# Mutating a nanobody against an NHL repeat protein

The starting design was a nanobody that rested all three complementarity-determining regions (CDRs) on a loop-rich surface of an NHL repeat-containing protein from Rotaria sp. Silwood1.

Target: MSDAVYVADTWNNRIQKWSKNAQEGITVAGSSNGSYGYDAALLNNPVDIFVDTETGVLYIADTYNRRIQRWLPGALKGDTIVGGFDNDNPNTQMMIPVALTFDSEGNLFVTDINNHRVQKFALIDNTTCSSTSTGTLNILF

Starting nanobody: QVQLVESGGGLVQPGRSLRLSCAASGYTISGDQLAWYRQAPGKQRELVASINYNGQTYYADSVKGRFTISRDNGKNTVYLQMNSLKPEDTAVYYCNVGLFNYWGQGTQVTVSS

Predicted complex (target, then binder):
């Protein structure tokens, strides 16, 4: 099973993976040089992550970009699965996501401080969320 | 009460410069990301430039090399220096503080001969 630790390196706009006994992390989402950005390859002040330890898929609260991004292992860019600037959905419009998690049924929960609520989303892609004991999960509640 | 007040807009000829200012009150900007957006008539609001708490900057491709964002934390103010202005830069310009989604009322920039 994986011993890796995933960290939202918020002020450097990236997600770092630290393998067992590693002396340095590797960038698995965002830019390795700490640049922020608004496109699908960059992050902007990401404050929380969830890692599906069975698949390696990352889910990122990309807070200043008003979105939850999903990054497949080895991807050079992510997909927006909730929110975003071009989003006209009244429930996610102007969302400021600061925390996320999944329940055992695969539903995504997002803390949205701009709307003062936690929102629940059914994840309709084939991605599965697992609450196994082998991953690192930081739930900020 | 948080207020953001933009100033420095106006009517200018193509190729000229303007400097926009956004003064904040009721909120200390030093720890946050600041941005300038613009909105032309009939268009969606678009990001123009941003500056992070550590001084890193971002520019939209349409303004890169012509516009410079800066901040003065001591005056609680963010600036946008706009050089080599084009008619396509005509818009209302808004400043924004990122985490709390605060916006100013906007300042009009018109680039016309």
């Amino acid at each position: 099973m994986s011993d890796a630790v995933y960290v939202a390196d918020t002020w450097n706009n990236r997600i770092q993976k630290w393998s067992k006994n590693a002396q340095e992390g590797i960038t698995v989402a965002g830019s390795s040089n700490g640049s922020y950005g608004y496109d699908a390859a960059l992050l902007n002040n990401p404050v929380d992550i969830f890692v599906d330890t069975e698949t390696g898929v990352l889910y990122i609260a990309d807070t200043y970009n008003r979105r939850i991004q999903r990054w497949l292992p080895g991807a050079l860019k992510g997909d927006t699965i909730v929110g975003g600037f071009d989003n006209d959905n009244p429930n996610t419009q102007m969302m400021i996501p600061v925390a996320l998690t999944f329940d055992s049924e695969g539903n995504l929960f997002v803390t949205d401080i701009n709307n003062h609520r936690v929102q629940k989303f059914a994840l309709i892609d084939n991605t599965t969320c697992s609450s196994t004991s082998t991953g690192t999960l930081n739930i900020l509640f | 009460q948080v207020q953001l007040v933009e100033s420095g807009g106006g009517l200018v000829q193509p190729g000229r410069s303007l400097r926009l200012s956004c003064a904040a009150s009721g909120y200390t900007i030093s720890g946050d990301q600041l941005a300038w957006y613009r909105q032309a008539p009939g268009k969606q609001r678009e990001l123009v430039a941003s500056i992070n708490y550590n001084g890193q900057t971002y520019y939209a491709d349409s303004v890169k090399g012509r516009f410079t964002i800066s901040r003065d934390n001591g005056k609680n103010t963010v600036y946008l220096q706009m050089n080599s202005l084009k008619p396509e830069d005509t818009a209302v310009y808004y400043c924004n503080v990122g985490l709390f989604n605060y916006w100013g009322q906007g300042t009009q920039v018109t680039v016309s001969s």

Residues are numbered sequentially along each chain, without an antibody scheme. The nanobody's CDR2 gathered around target Tyr36 and Tyr38 and reached Trp11. CDR1 hydrogen-bonded to target Tyr38, Asn44 and Tyr64, while CDR3 met target Tyr64, Arg66 and Ile96. All structures and effects on binding described here were computed rather than measured.

## Asn52Asp

Asn52Asp was predicted to be very harmful relative to the starting design. In CDR2, Asn52 had rested against target Tyr36, and the mutant could not be placed reliably. Because aspartate has nearly the same shape, its charge or the missing amide may have been responsible.

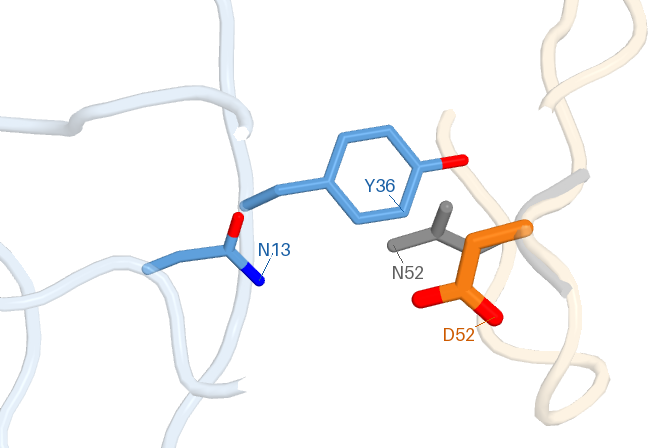
Asn52Asp is overlaid on the earlier pose, with the old side chain gray, the new one orange, and target Asn13 and Tyr36 blue. In every panel, a dashed line is a polar contact in that particular model; the description keeps to bonds found in a majority of the models.

## Ser50Val/Leu99Val

The prediction for Ser50Val/Leu99Val was harmful. Binder Ser50 had hydrogen-bonded to target Tyr36 and Tyr38, and binder Leu99 had touched target Tyr64. Valine lacks serine's hydroxyl and leucine's reach, but no dependable pose emerged, and either loss could have mattered.

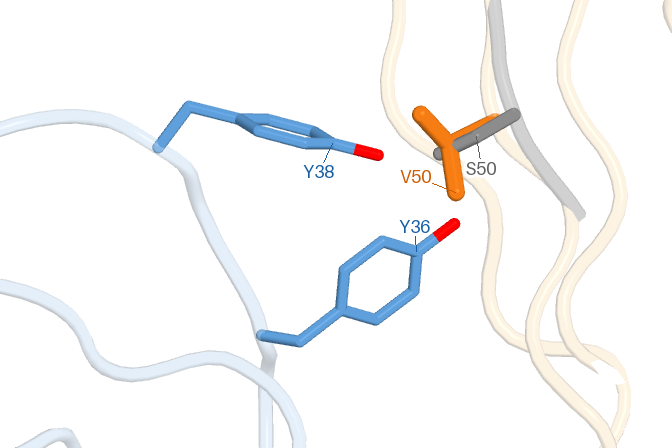
Ser50Val is overlaid on the earlier pose beside target Tyr36 and Tyr38.

## Ile51Leu

Ile51Leu, in CDR2, was expected to be harmful. Ile51 had only grazed target Tyr36, and the mutant's placement was uncertain, so the contacts offered little explanation.

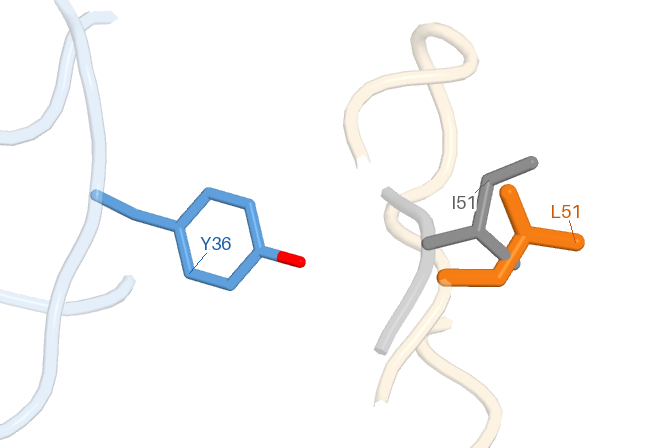
Ile51Leu is shown near target Tyr36.

## Tyr53Phe/Asn101Ile

Together, Tyr53Phe/Asn101Ile were predicted to be strongly harmful. Binder Tyr53 had hydrogen-bonded to the backbone of target Trp11, and binder Asn101 to target Arg66. Both replacements removed polar groups, perhaps explaining why no convincing pose remained.

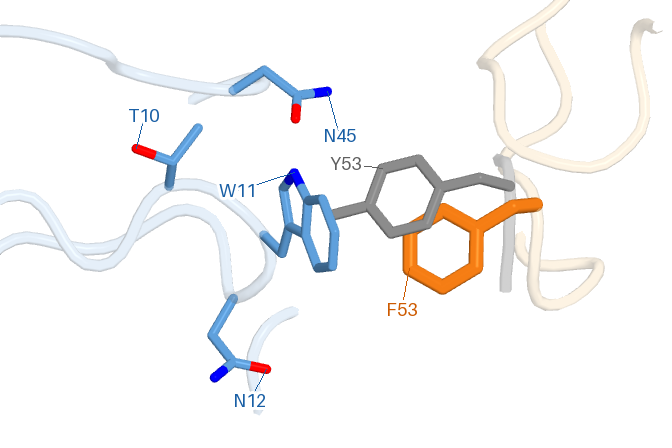
Tyr53Phe is shown with target Thr10, Trp11, Asn12 and Asn45.

## Asn96Glu/Gly98Pro

Asn96Glu/Gly98Pro was predicted to be helpful and became the best design so far. In CDR3, Asn96 had lacked a steady contact, whereas Glu96 formed a salt bridge with target Arg66. Binder Gly98 had brushed target Arg66 and Ile96, whereas proline lay against target Tyr64. Charge pairing, added packing and a stiffer loop were all plausible contributors.

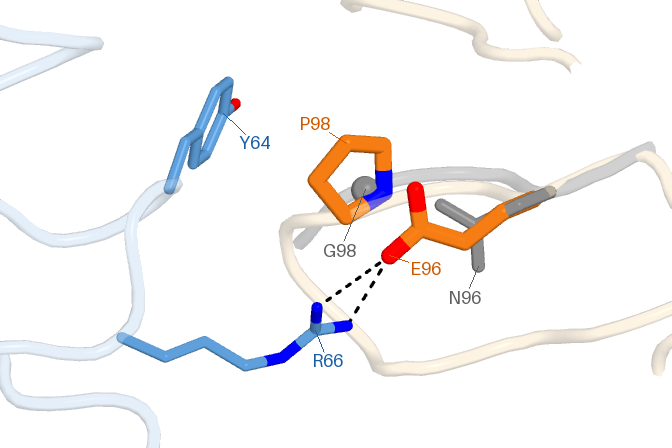
Asn96Glu/Gly98Pro is shown with target Tyr64 and Arg66.

## Tyr53Phe

Added to this new design, Tyr53Phe was predicted to be harmless, with no gain, and was not kept. The ring still lay against target Trp11 but lost its hydrogen bond to that residue's backbone, suggesting that the hydroxyl was dispensable.

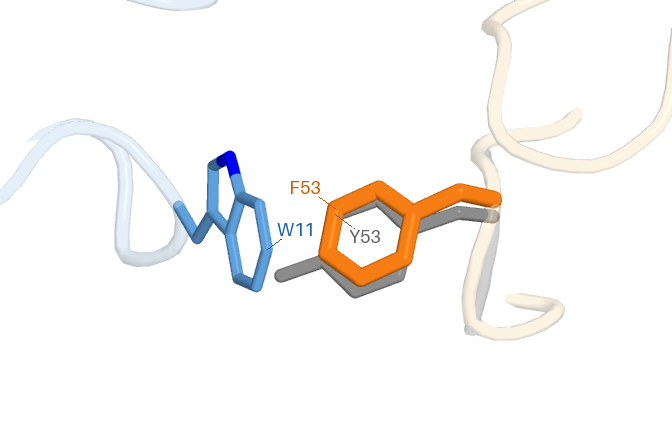
Tyr53Phe is shown beside target Trp11.

## Gln56Met/Thr57Met

The computed effect of Gln56Met/Thr57Met was neutral, and the pair was set aside. In CDR2, Met56 retained glutamine's contact with target Tyr36 and added Gly34 and Ser35, while position 57 still only skimmed Tyr36. Broader contact did not ensure improvement.

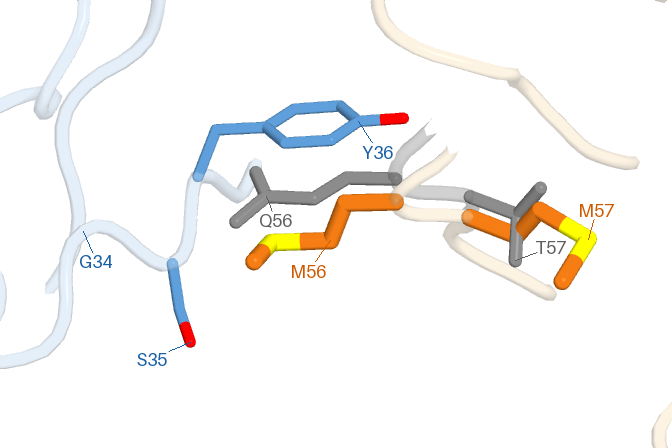
Gln56Met/Thr57Met is shown with target Gly34, Ser35 and Tyr36.

## Leu99Lys

Leu99Lys was predicted to be helpful and was carried forward. Both CDR3 side chains leaned on target Tyr64, so the contacts did not explain the gain. Lysine may have preserved packing through its hydrocarbon stem while offering a charged tip to water.

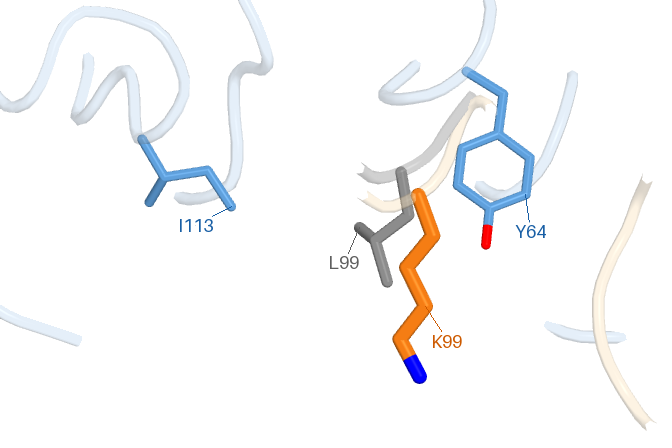
Leu99Lys is shown with target Tyr64 and Ile113.

## Ser50Gly/Asn101Pro

Against the updated design, Ser50Gly/Asn101Pro was expected to be very harmful. No reliable pose was found. Glycine removed the hydroxyl beside target Tyr36 and Tyr38, and proline removed the amide beside target Arg66, potentially disrupting hydrogen bonds in both regions. Either could also have altered the binder's backbone.

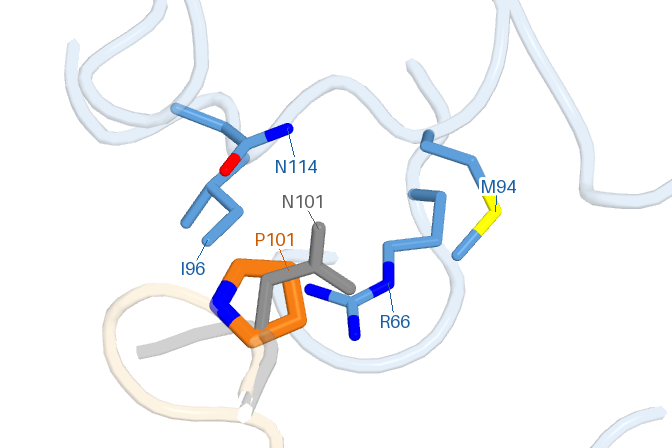
Asn101Pro is overlaid on the earlier pose near target Arg66, Met94, Ile96 and Asn114.

## Asn52Asp/Tyr58Trp

A harmful effect was predicted for Asn52Asp/Tyr58Trp. Both CDR2 positions still touched target Tyr36, and Trp58 kept target Tyr38 but lost Gly37. Framework Trp103 also parted from target Phe85. The added charge or larger ring may have shifted the nanobody.

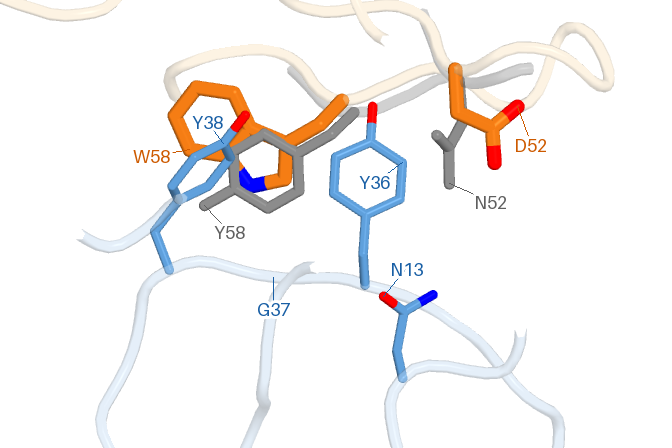
Asn52Asp/Tyr58Trp is shown with target Asn13, Tyr36, Gly37 and Tyr38.

## Asn52Gly/Asn101Gly

Asn52Gly/Asn101Gly was modelled as harmful. Binder Gly52 and Gln56 gained hydrogen bonds to target Tyr36, but position 101 lost its bond to target Arg66 and its packing against Met94 and Asn114. Contacts with target Gly37 and Phe85 were lost elsewhere, and the gains apparently failed to compensate.

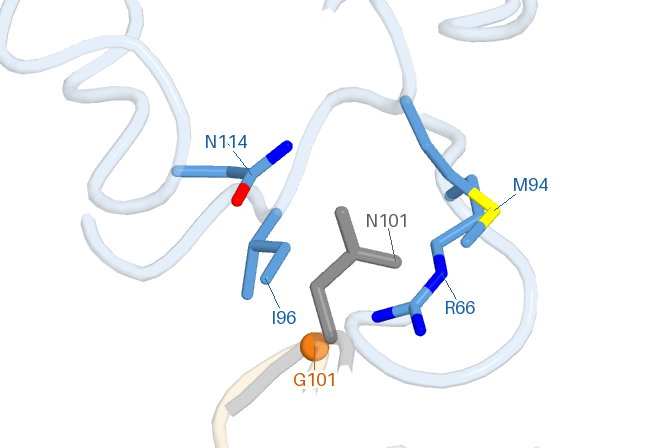
Asn101Gly is shown with target Arg66, Met94, Ile96 and Asn114.

## Leu34Val/Tyr53Phe

Leu34Val/Tyr53Phe was predicted to be helpful, and both mutations joined the best design so far. Binder Phe53 again touched target Trp11 without the hydrogen bond. Position 34, in CDR1, had no lasting target contact before or after. Since Tyr53Phe alone had been neutral, Val34 may have helped through internal packing, although that earlier comparison lacked Lys99.

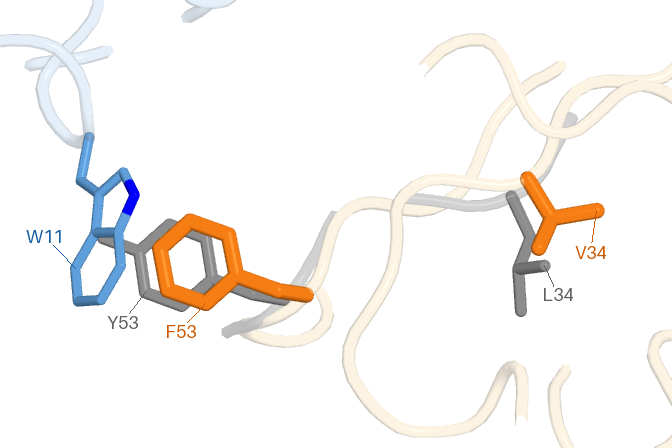
Leu34Val/Tyr53Phe is shown with target Trp11.

## Asn52Phe/Asn101Ser

The prediction for Asn52Phe/Asn101Ser was severely harmful. The mutant had no trustworthy pose. Phenylalanine may have crowded target Tyr36, while serine may have been too short to reproduce asparagine's contacts with target Arg66, Met94 and Asn114.

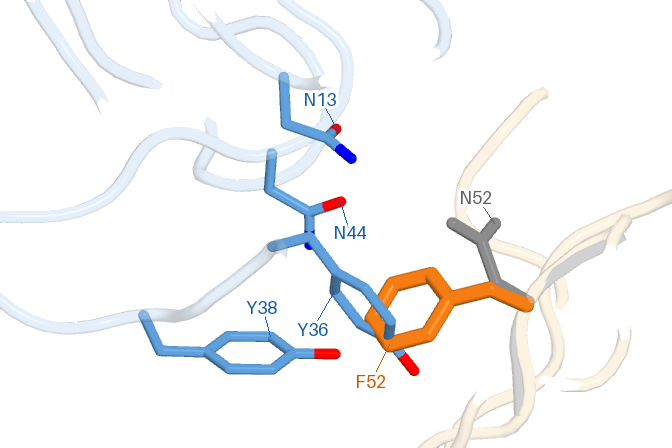
Asn52Phe is overlaid on the earlier pose near target Asn13, Tyr36, Tyr38 and Asn44.

## Thr57Trp/Lys99Trp

Thr57Trp/Lys99Trp was expected to be harmful. Binder position 57 stayed at the fringe of target Tyr36, while Trp99 spread beyond target Tyr64 to Thr63, Val98 and Ile113. Binder Gln56 gained a hydrogen bond to target Gly34, but binder Tyr58 lost target Gly37. Accommodating the bulky rings may have cost more than their packing returned.

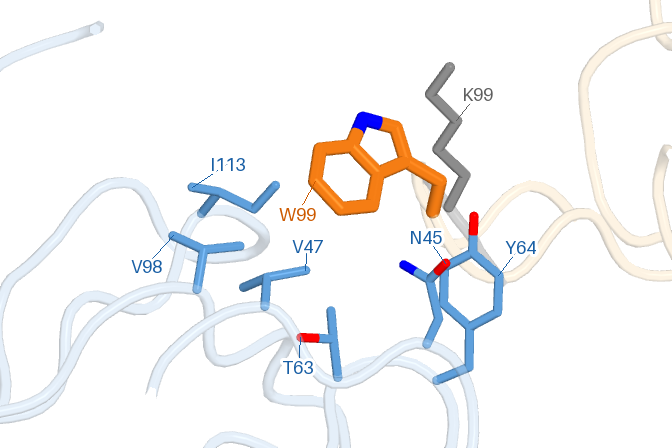
Lys99Trp is shown with target residues including Thr63, Tyr64, Val98 and Ile113.

## Pro98Gly/Asn101Gly

Pro98Gly/Asn101Gly came out as harmful in the prediction. Binder Gly98 gained a backbone hydrogen bond to target Arg66, but position 101 lost its own bond there. Binder positions 98 and 99 both left target Tyr64, although binder Asp32 gained a hydrogen bond to it. The glycines may have loosened CDR3.

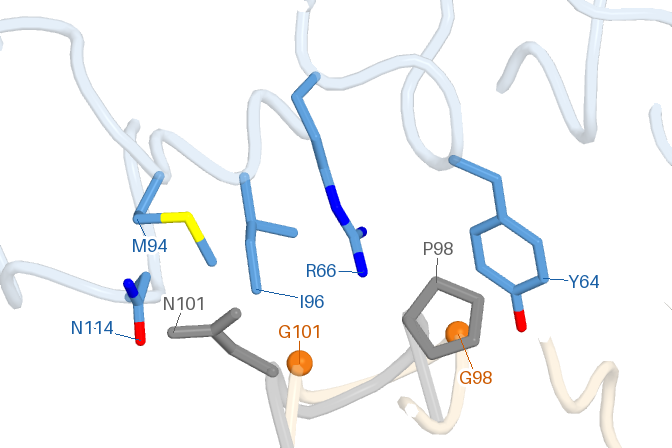
Pro98Gly/Asn101Gly is shown with target Tyr64, Arg66, Met94, Ile96 and Asn114.

## Asn52Asp/Pro98Asn

Asn52Asp/Pro98Asn was predicted to be very harmful. The new residues kept their respective contacts with target Tyr36 and Tyr64, and Asn98 added a backbone hydrogen bond to target Arg66. However, framework Arg45 and Trp103 both lost target Phe85. Asp52 was a plausible cause given its earlier result alone, though removing proline could also have contributed.

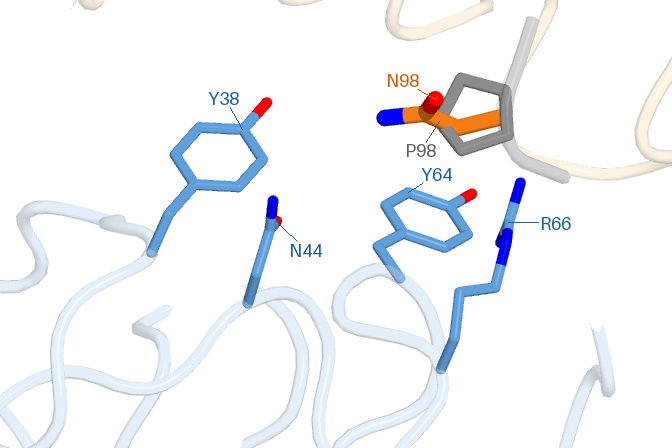
Pro98Asn is shown with target Tyr38, Asn44, Tyr64 and Arg66.

## Lys99Thr/Asn101Tyr

For Lys99Thr/Asn101Tyr, the computed effect was harmful. Binder Thr99 still met target Tyr64, and Tyr101 retained target Met94 but lost Asn114 and the hydrogen bond to Arg66. Framework Trp103 also left target Met94, suggesting a disturbed fit around CDR3.

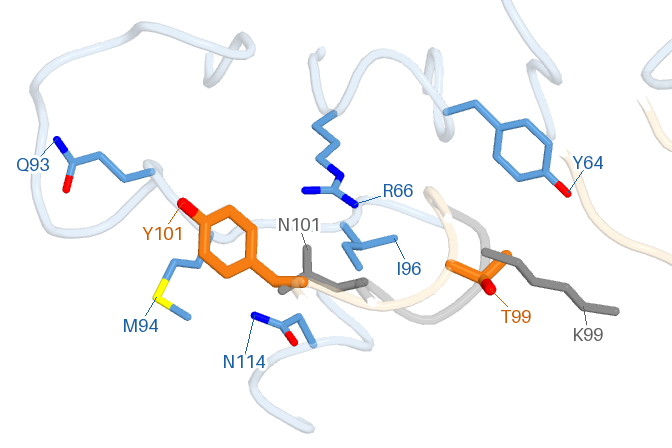
Lys99Thr/Asn101Tyr is shown with target residues including Tyr64, Arg66, Met94 and Asn114.

## Thr57Ser/Asn101Tyr

Thr57Ser/Asn101Tyr was predicted to be harmful. Binder position 57 remained marginal, while Tyr101 lay against target Arg66, Met95, Ile96 and Asn114. Framework Gln44 gained target Asp86 as Trp103 lost target Met94. The hydrogen bond from position 101 was again absent, and packing seemed a poor substitute.

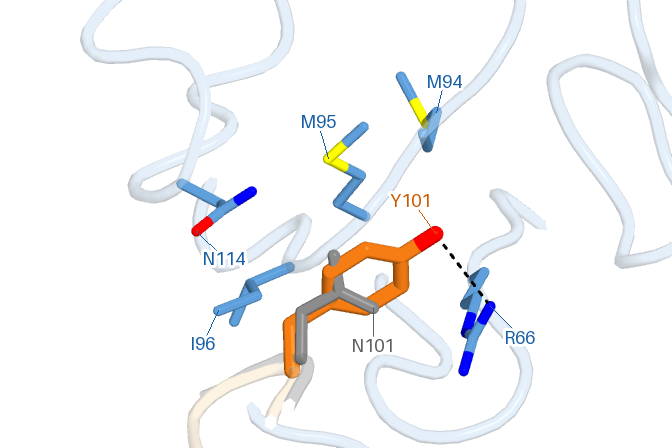
Asn101Tyr is shown with target Arg66, Met94, Met95, Ile96 and Asn114.

## Leu34Val/Tyr53Phe/Asn96Glu/Gly98Pro/Leu99Lys

The best design overall combined these mutations. It had a confidently modelled interface and was predicted to bind far better than the starting nanobody.

Final nanobody: QVQLVESGGGLVQPGRSLRLSCAASGYTISGDQVAWYRQAPGKQRELVASINFNGQTYYADSVKGRFTISRDNGKNTVYLQMNSLKPEDTAVYYCEVPKFNYWGQGTQVTVSS

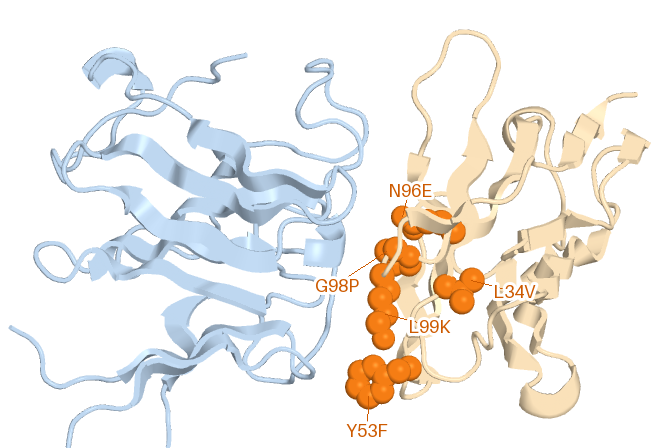
The final complex is shown with the target pale blue, the binder pale orange and the mutated side chains as orange spheres.

## What the target wants from a binder

Around target Tyr36 and Tyr38, the predictions favored hydrogen bonds from binder Gln33 and Ser50, with packing from Leu47, Asn52, Gln56 and Tyr58. Target Trp11 accepted an aromatic ring at binder position 53 without a hydroxyl, and binder Val34 accompanied a gain from outside the interface.

In CDR3, they favored acidic Glu96 and the Asn101 amide facing target Arg66, with compact Pro98 and long, flexible Lys99 against target Tyr64. Framework Tyr37, Arg45 and Trp103 covered target Phe85.

The predictions argued against aspartate at binder position 52, leucine at 51, and combinations that put glycines or large aromatic rings into CDR3. Every mutant replacing binder Ser50, Asn52 or Asn101 fared worse, although only Asn52 was changed alone. Overall, they favored preserving these small polar residues over simply adding contact area.